# Tuning a helical minibinder against a Larkinella YdhG-like protein

The target is a YdhG-like domain-containing protein from Larkinella, possibly just one domain of it: MTVDEYINRQTPEIHRLLDHIRRLILEAAPRIQEKINWGVPFYSHKGQLCYLNPLRSSEVAVDLCFLRGYELTNAQNVLENRGRRTVRSLVIRAGEVNEELIRELLQEAIQLNETSKEKPATFQRKRD

The starting binder is an 83-residue, three-helix design: QAYRQSRAERYLRNRLRRLRQARQGGQLTQEQAEELFDDLIDLAAQIQATQGGQDQQLDQLFDEAQQLAEEAQRRLERRRRRQ

Predicted complex (target, then binder):
């Protein structure tokens, strides 16, 4: 399945939100790799970058998730941890797409991949 | 490396078992499926950083989680159509 096919299967509201965020990701650097991995749109650029996860348990939103999120500064204090070890993410709701913020986060994540390799990690469980 | 994956796999299989039980009782929620998915990806990111490759047992856990998430979504959509 392609990312286009994945997005076309979504409701119109999620489809539009995914298209918007996808455009920002693909514009952030040349030759970003895009594929469906683990059932979601997954992006890489010299390593794992981010993935998009539609959320439907509440109002329409897409979770923009950074795979090396624990290494990002989170200087804007907008990335959620939610008890995860490595992933940090920003929930983006329809009508609340802050393009400048998203571009800043993407640039830091791209810079991280360009300047350092991912380090080995030991599995840890979430705390209850 | 295999022993670390075994502990992680056992932990996530226990979570899957609880969600299957909730499904059988008609109580599986979209929020529960989304939390399991978050945990699976967080685990996969840790494993890929360590091994640099794909794990077939982890892929199987993702397939099971996706099936539960799709079922939870179909239940939510059926409720919305009735309203």
């Amino acid at each position: 399945m392609t990312v286009d096919e994945y997005i076309n299967r979504q409701t119109p509201e999620i489809h539009r939100l995914l298209d918007h965020i996808r455009r920002l990701i693909l514009e952030a650097a040349p030759r970003i790799q895009e594929k469906i991995n683990w059932g979601v749109p997954f992006y890489s650029h010299k390593g794992q970058l981010c993935y998009l996860n539609p959320l439907r348990s509440s109002e329409v939103a897409v979770d923009l998730c950074f795979l090396r999120g624990y290494e990002l500064t989170n200087a804007q204090n907008v990335l959620e941890n939610r008890g995860r070890r490595t992933v940090r993410s920003l929930v983006i709701r329809a009508g609340e797409v802050n393009e400048e913020l998203i571009r800043e986060l993407l640039q830091e994540a791209i810079q991280l991949n360009e300047t350092s390799k991912e380090k080995p990690a030991t599995f840890q469980r979430k705390r209850d | 490396q295999a022993y670390r994956q075994s502990r992680a796999e056992r932990y996530l299989r226990n979570r899957l078992r609880r969600l299957r039980q909730a499904r059988q009782g008609g109580q599986l929620t979209q929020e529960q499926a989304e939390e399991l998915f978050d945990d699976l990806i967080d685990l996969a990111a840790q494993i890929q950083a360590t091994q640099g490759g794909q794990d077939q047992q982890l892929d199987q856990l993702f397939d099971e989680a996706q099936q539960l998430a799709e079922e939870a979504q179909r239940r939510l959509e059926r409720r919305r159509r009735r309203q």

The binder lies across a stretch of strands and loops. On the target side, the site includes aromatic Trp38, Tyr51 and Phe123, a loop holding Arg56 and Ser57, and a basic loop running from Arg82 to Val87.

Every structure and outcome here comes from a model's prediction, and none from an experiment. Each mutant is compared with the parent, meaning the best design so far.

## 1. D59N and E70L

This pair is favored by the calculation and becomes the parent. On helix 3, Asp59 only grazes target Trp38, whereas Asn59 hydrogen-bonds to it. Position 70 has no steady contact as either residue. The new bond may help, but the mutations are not tested separately.

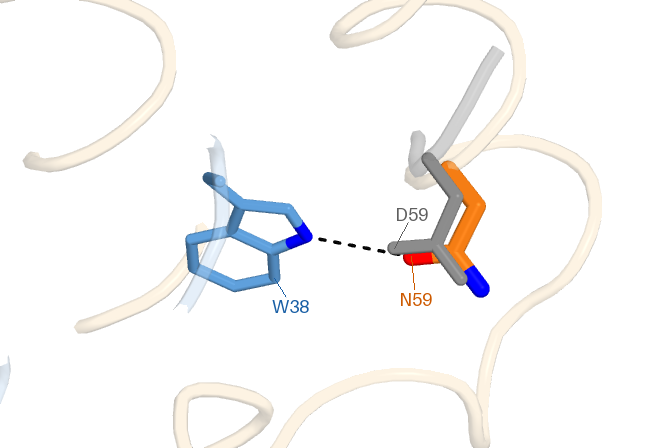
D59N beside target Trp38, with the old side chain gray, the new one orange and the target blue. Each close-up shows one of several predicted models, with close polar atoms joined by dashes; the text follows the consensus of the predictions, so the two can differ.

## 2. F37Q

F37Q is predicted to be very harmful and is dropped. Phe37, on helix 2, rests against target Val40 and Asn53; with glutamine there, the model cannot place the binder confidently. This strand surface probably needs a broad, nonpolar partner.

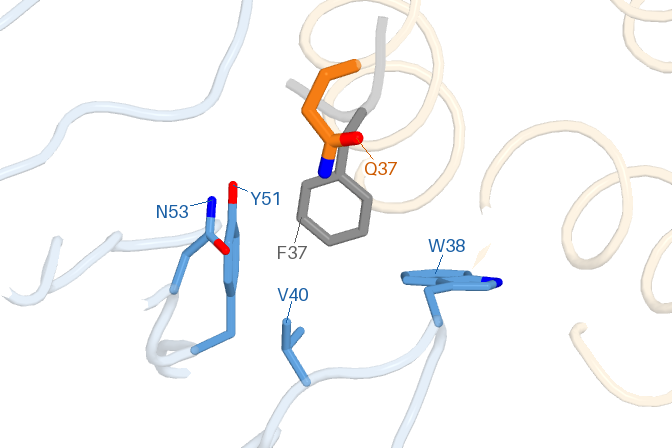
F37Q among target Trp38, Val40, Tyr51 and Asn53.

## 3. D38A and T50A

The mutant comes out far behind in the prediction, with no reliable binding mode. Binder Asp38 forms a salt bridge with target Arg82, while Thr50 hydrogen-bonds to target Asn37 and Gln48. Alanine can replace neither side chain's polar interactions, so either loss could be responsible.

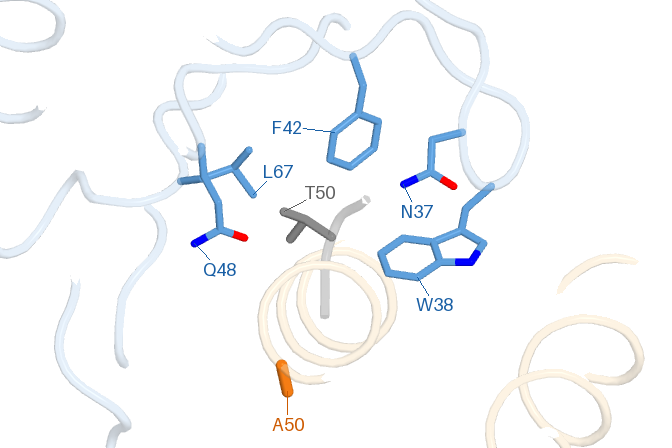
T50A, laid onto the parent's pose, near target Asn37, Trp38 and Gln48.

## 4. Q46Y and T50H

These mutations are computed to be unfavorable, so the parent stays. The binder shifts: Tyr46 reaches target Phe123 but gives up glutamine's contact with Arg85 and backbone hydrogen bond to Ala121. His50 leaves the pocket around target Trp38 and Gln48 for Pro120. The two rings may be an awkward fit.

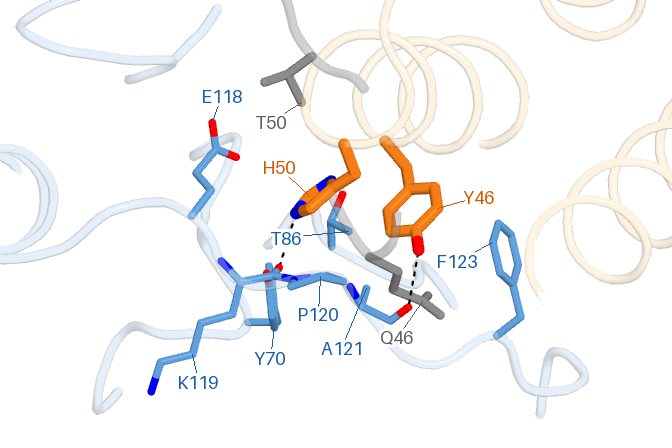
Q46Y and T50H near target Thr86, Pro120, Ala121 and Phe123, with the old binder laid onto the new pose.

## 5. A45M and Q46M

The two methionines are predicted to strengthen binding and are kept. Ala45 hardly reaches the target, but Met45 settles against its Leu67 and Thr86. Met46 retains target Arg85 and Thr86 and trades Ala121 for Phe123. The pose shifts, bringing binder Phe37, Gln66 and Ala69 against target Trp38. Better nonpolar packing seems to outweigh the lost hydrogen bonds, Asn59's among them.

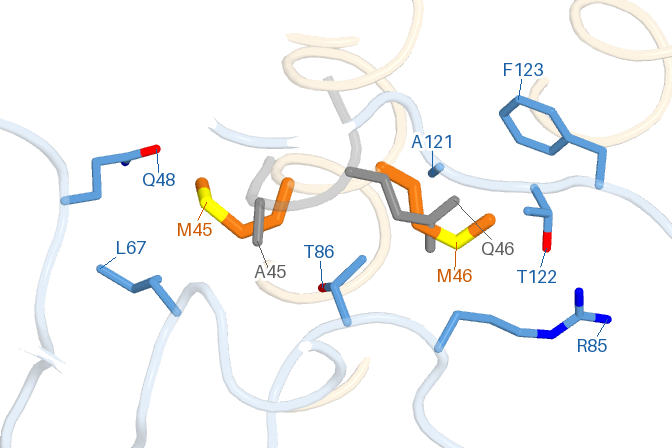
A45M and Q46M beside target Leu67, Arg85, Thr86 and Phe123.

## 6. Y11E, Q30W, I41M and A44E

The calculation strongly disfavors this set and finds no convincing pose. Tyr11, on helix 1, links target Arg85 and Phe123, and Gln30 lies against target Arg56 and Ser57. Ile41 and Ala44 both touch target Trp38, where a charged Glu44 could be costly, though no mutation can be singled out.

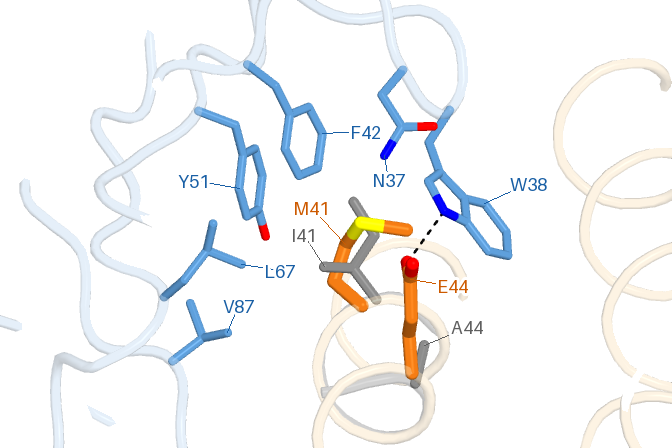
I41M and A44E near target Trp38, Phe42 and Tyr51.

## 7. Q30I and R80Q

This pair comes out behind in the prediction and is discarded. Ile30 keeps glutamine's contacts with target Arg56 and Ser57, but Gln80 loses arginine's hold on target Arg9, Gln10 and Arg56. The pose also shifts, taking binder Phe37, Ala69 and Leu70 off target Trp38, which may be the greater cost.

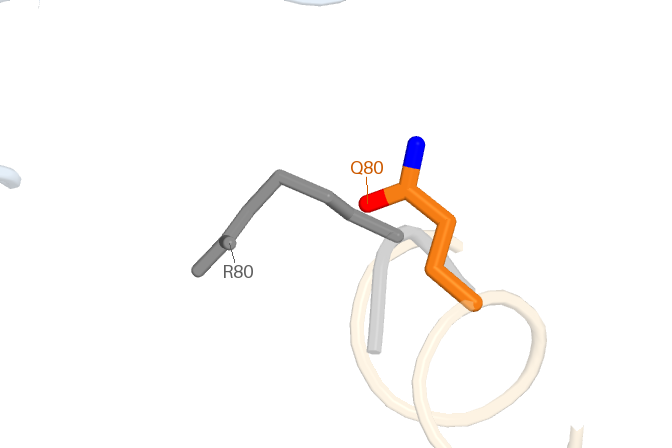
R80Q with the old binder laid onto the new pose, and no target residue close enough to draw.

## 8. Y11E, M45N, A49K and R80D

Predicted binding weakens sharply, and the placement becomes uncertain. The binder gives up Tyr11's ring against target Phe123, Met45's packing on target Leu67 and Arg80's contacts, while gaining a positive charge near target Lys119. Any of these could contribute.

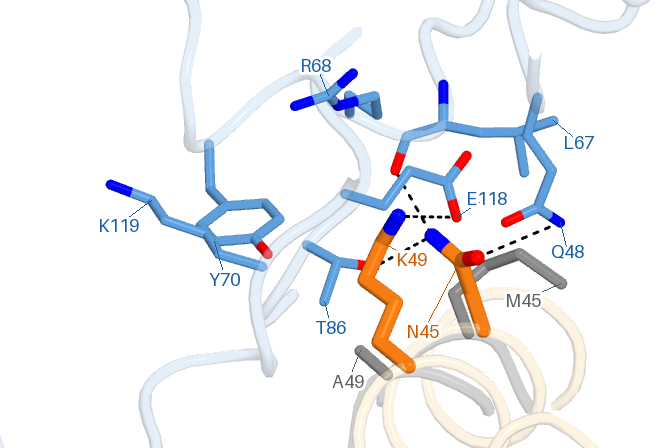
M45N and A49K near target Leu67, Thr86, Glu118 and Lys119.

## 9. E31K, F37K, D39E and D42G

This combination is computed to be highly unfavorable and yields no dependable pose. Glu31 and Asp39 only skim the target. Likelier causes are losing Phe37 again and removing Asp42, whose carboxylate hydrogen-bonds to the backbone of target Arg85, Thr86 and Val87 and to the Thr86 side chain.

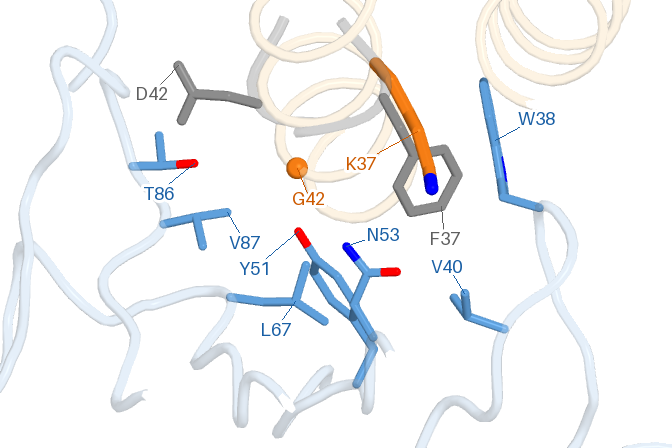
F37K and D42G near target Val40, Asn53, Thr86 and Val87.

## 10. M45S, Q48H, A49E and R80W

The prediction puts this mutant far behind, without a trustworthy pose. Binder Gln48 and Ala49 have little contact to lose. Serine, however, is probably too short and polar to replace Met45 against target Leu67, and Trp80 adds bulk beside target Gln10 and Arg56.

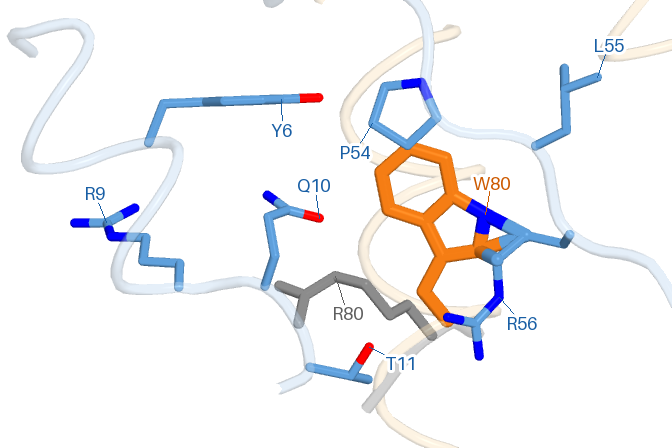
R80W near target Arg9, Gln10 and Arg56.

## 11. E34A and R80N

These changes are predicted to weaken binding and are not kept. Glu34 hydrogen-bonds to the backbone of target Arg56 and Ser57 and to the serine side chain; Ala34 makes no lasting contact. Asn80 retains only target Arg56. Releasing that loop from Glu34 is a plausible cause.

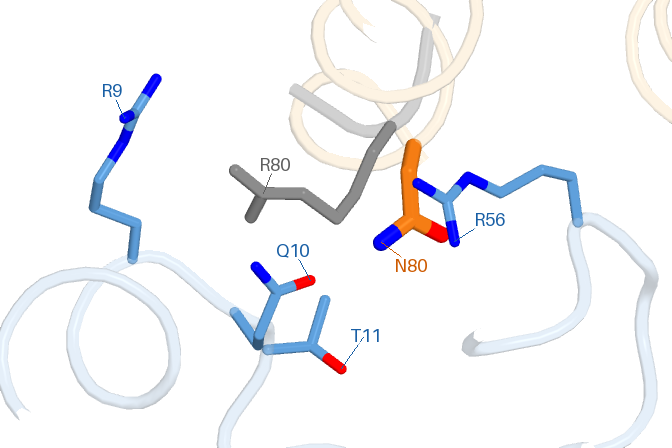
R80N near target Arg9, Gln10 and Arg56.

## 12. M46L and Q66F

The pair is predicted to be very harmful, leaving the binding mode unresolved. Branched leucine may not fit where flexible Met46 lies among target Arg85, Thr86 and Phe123. Alternatively, a rigid, nonpolar Phe66 may not suit glutamine's spot beside target Trp38.

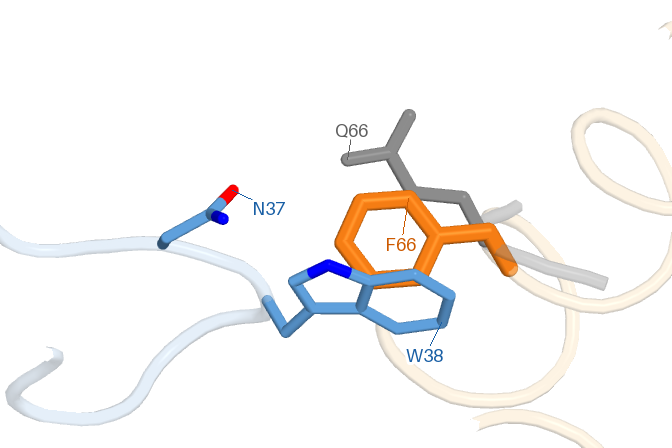
Q66F, laid onto the parent's pose, beside target Asn37 and Trp38.

## 13. L70E

Restoring the original glutamate is favored by the calculation, giving a new parent. Both side chains lie against target Trp38, and binder Phe37 picks up target Tyr51. The contacts do not clearly explain the gain, though glutamate may better suit a partly exposed position.

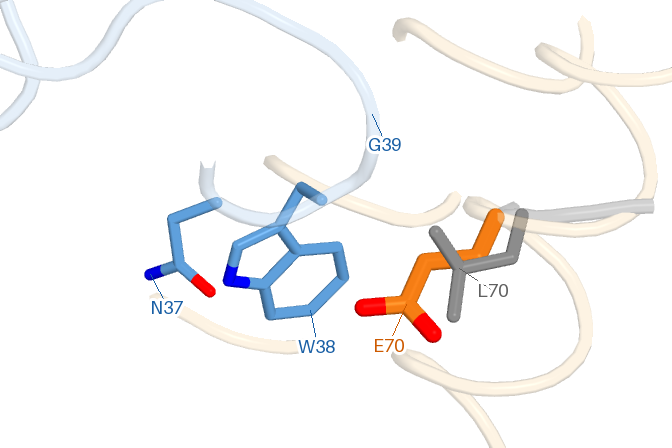
L70E beside target Asn37, Trp38 and Gly39.

## 14. A44G, A49L, Q66N and R80A

Together these are predicted to be helpful, and they carry forward. Ala49 touches target Pro120, whereas the longer Leu49 reaches target Tyr70, Glu118 and Ala121. Gly44 lets go of target Trp38, and Asn66 moves its hydrogen bond from target Asn37 to Trp38. Ala80 loses a bond to target Gln10 but removes a positive charge beside target Arg56. Added packing and reduced repulsion may both contribute.

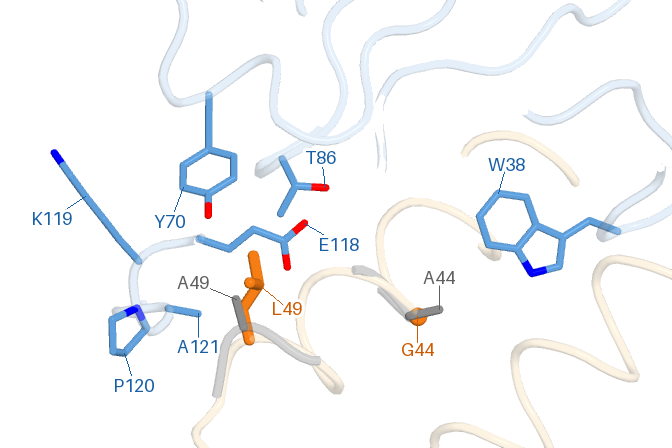
A44G and A49L near target Trp38, Tyr70, Glu118 and Ala121.

## 15. I41V and N66K

This mutant comes out ahead in the prediction and becomes the parent. Val41 preserves isoleucine's contacts with target Trp38 and Tyr51. Lys66 lies along that tryptophan and hydrogen-bonds to target Asn37. Binder Met45 and Phe62 also gain contact with Trp38 as Phe37 loses it, suggesting a better fit around the ring.

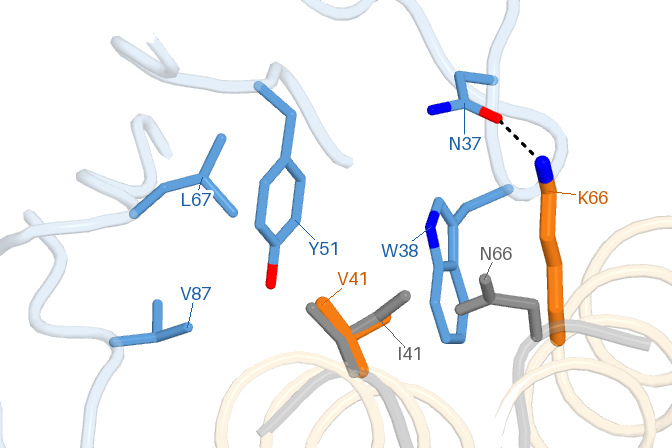
I41V and N66K around target Asn37, Trp38 and Tyr51.

## 16. D38A and Q54P

The calculation heavily disfavors this pair and cannot settle on a pose. Binder Gln54 sits in a loop with no steady target contact, so suspicion falls on losing Asp38's salt bridge to target Arg82. Proline could still distort the loop.

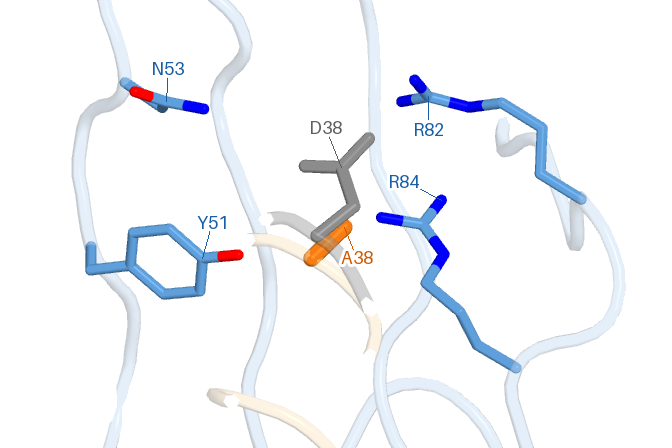
D38A near target Tyr51, Asn53, Arg82 and Arg84.

## 17. D38Q, Q48Y, K66I and Q73G

These are computed to be very unfavorable, with no credible pose, and the parent stands. Neutral Gln38 cannot form the salt bridge to target Arg82, Ile66 cannot hydrogen-bond to target Asn37, and Gly73 removes a side chain touching target Val40 and Asn53. Tyr48 adds bulk where there was little contact. The individual effects cannot be separated.

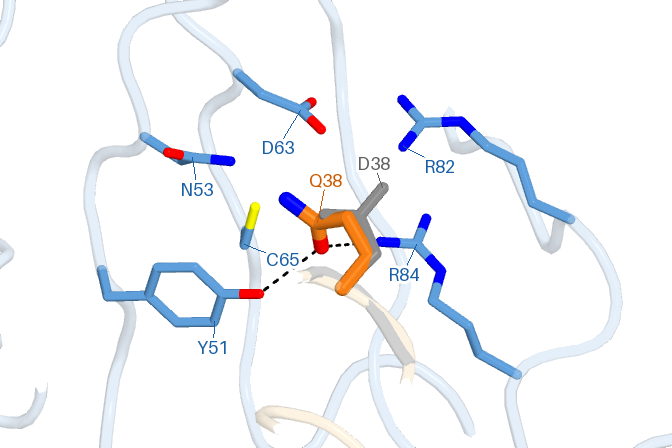
D38Q near target Asp63, Arg82 and Arg84.

## The final design

The best design overall is mutant 15: QAYRQSRAERYLRNRLRRLRQARQGGQLTQEQAEELFDDLVDLGMMIQLTQGGQDQQLNQLFDEAKQLAEEAQRRLERRARRQ

It carries I41V, A44G, A45M, Q46M, A49L, D59N, Q66K and R80A. It comes out far ahead of the start in the prediction, with a confidently modelled interface.

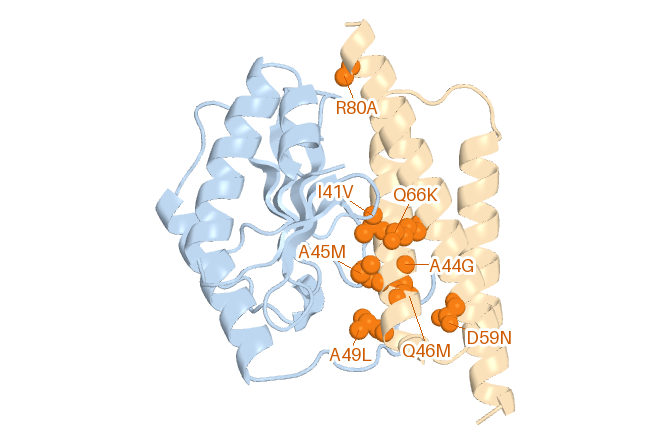
The final complex, with the target pale blue, the binder pale orange and the changed side chains as orange spheres.

## What this target wants

The predictions favor an interface carried by helix 2. Phe37, against target Val40 and Asn53, has the most direct support. Acidic residues appear to anchor the loops: Glu34 at target Arg56 and Ser57, Asp38 at Arg82 despite nearby Asp63, and Asp42 at Arg85 through Val87. Every mutant replacing one of these falls behind, though always alongside other changes.

Nonpolar side chains are favored along the rest of the helix: Val41 against target Trp38 and Tyr51, Met45 against Leu67, Met46 against Phe123, and Leu49 against Tyr70. Binder Tyr11 also covers target Phe123. Beside target Trp38, the calculation favors a small residue at binder position 44, a hydrogen-bond donor at 66 and glutamate over leucine at 70. Position 80 can do without its arginine.

The predictions argue against a polar residue at 37 and, less directly, against stripping the acidic anchors, putting short polar residues at 45, or placing large hydrophobic ones at 66.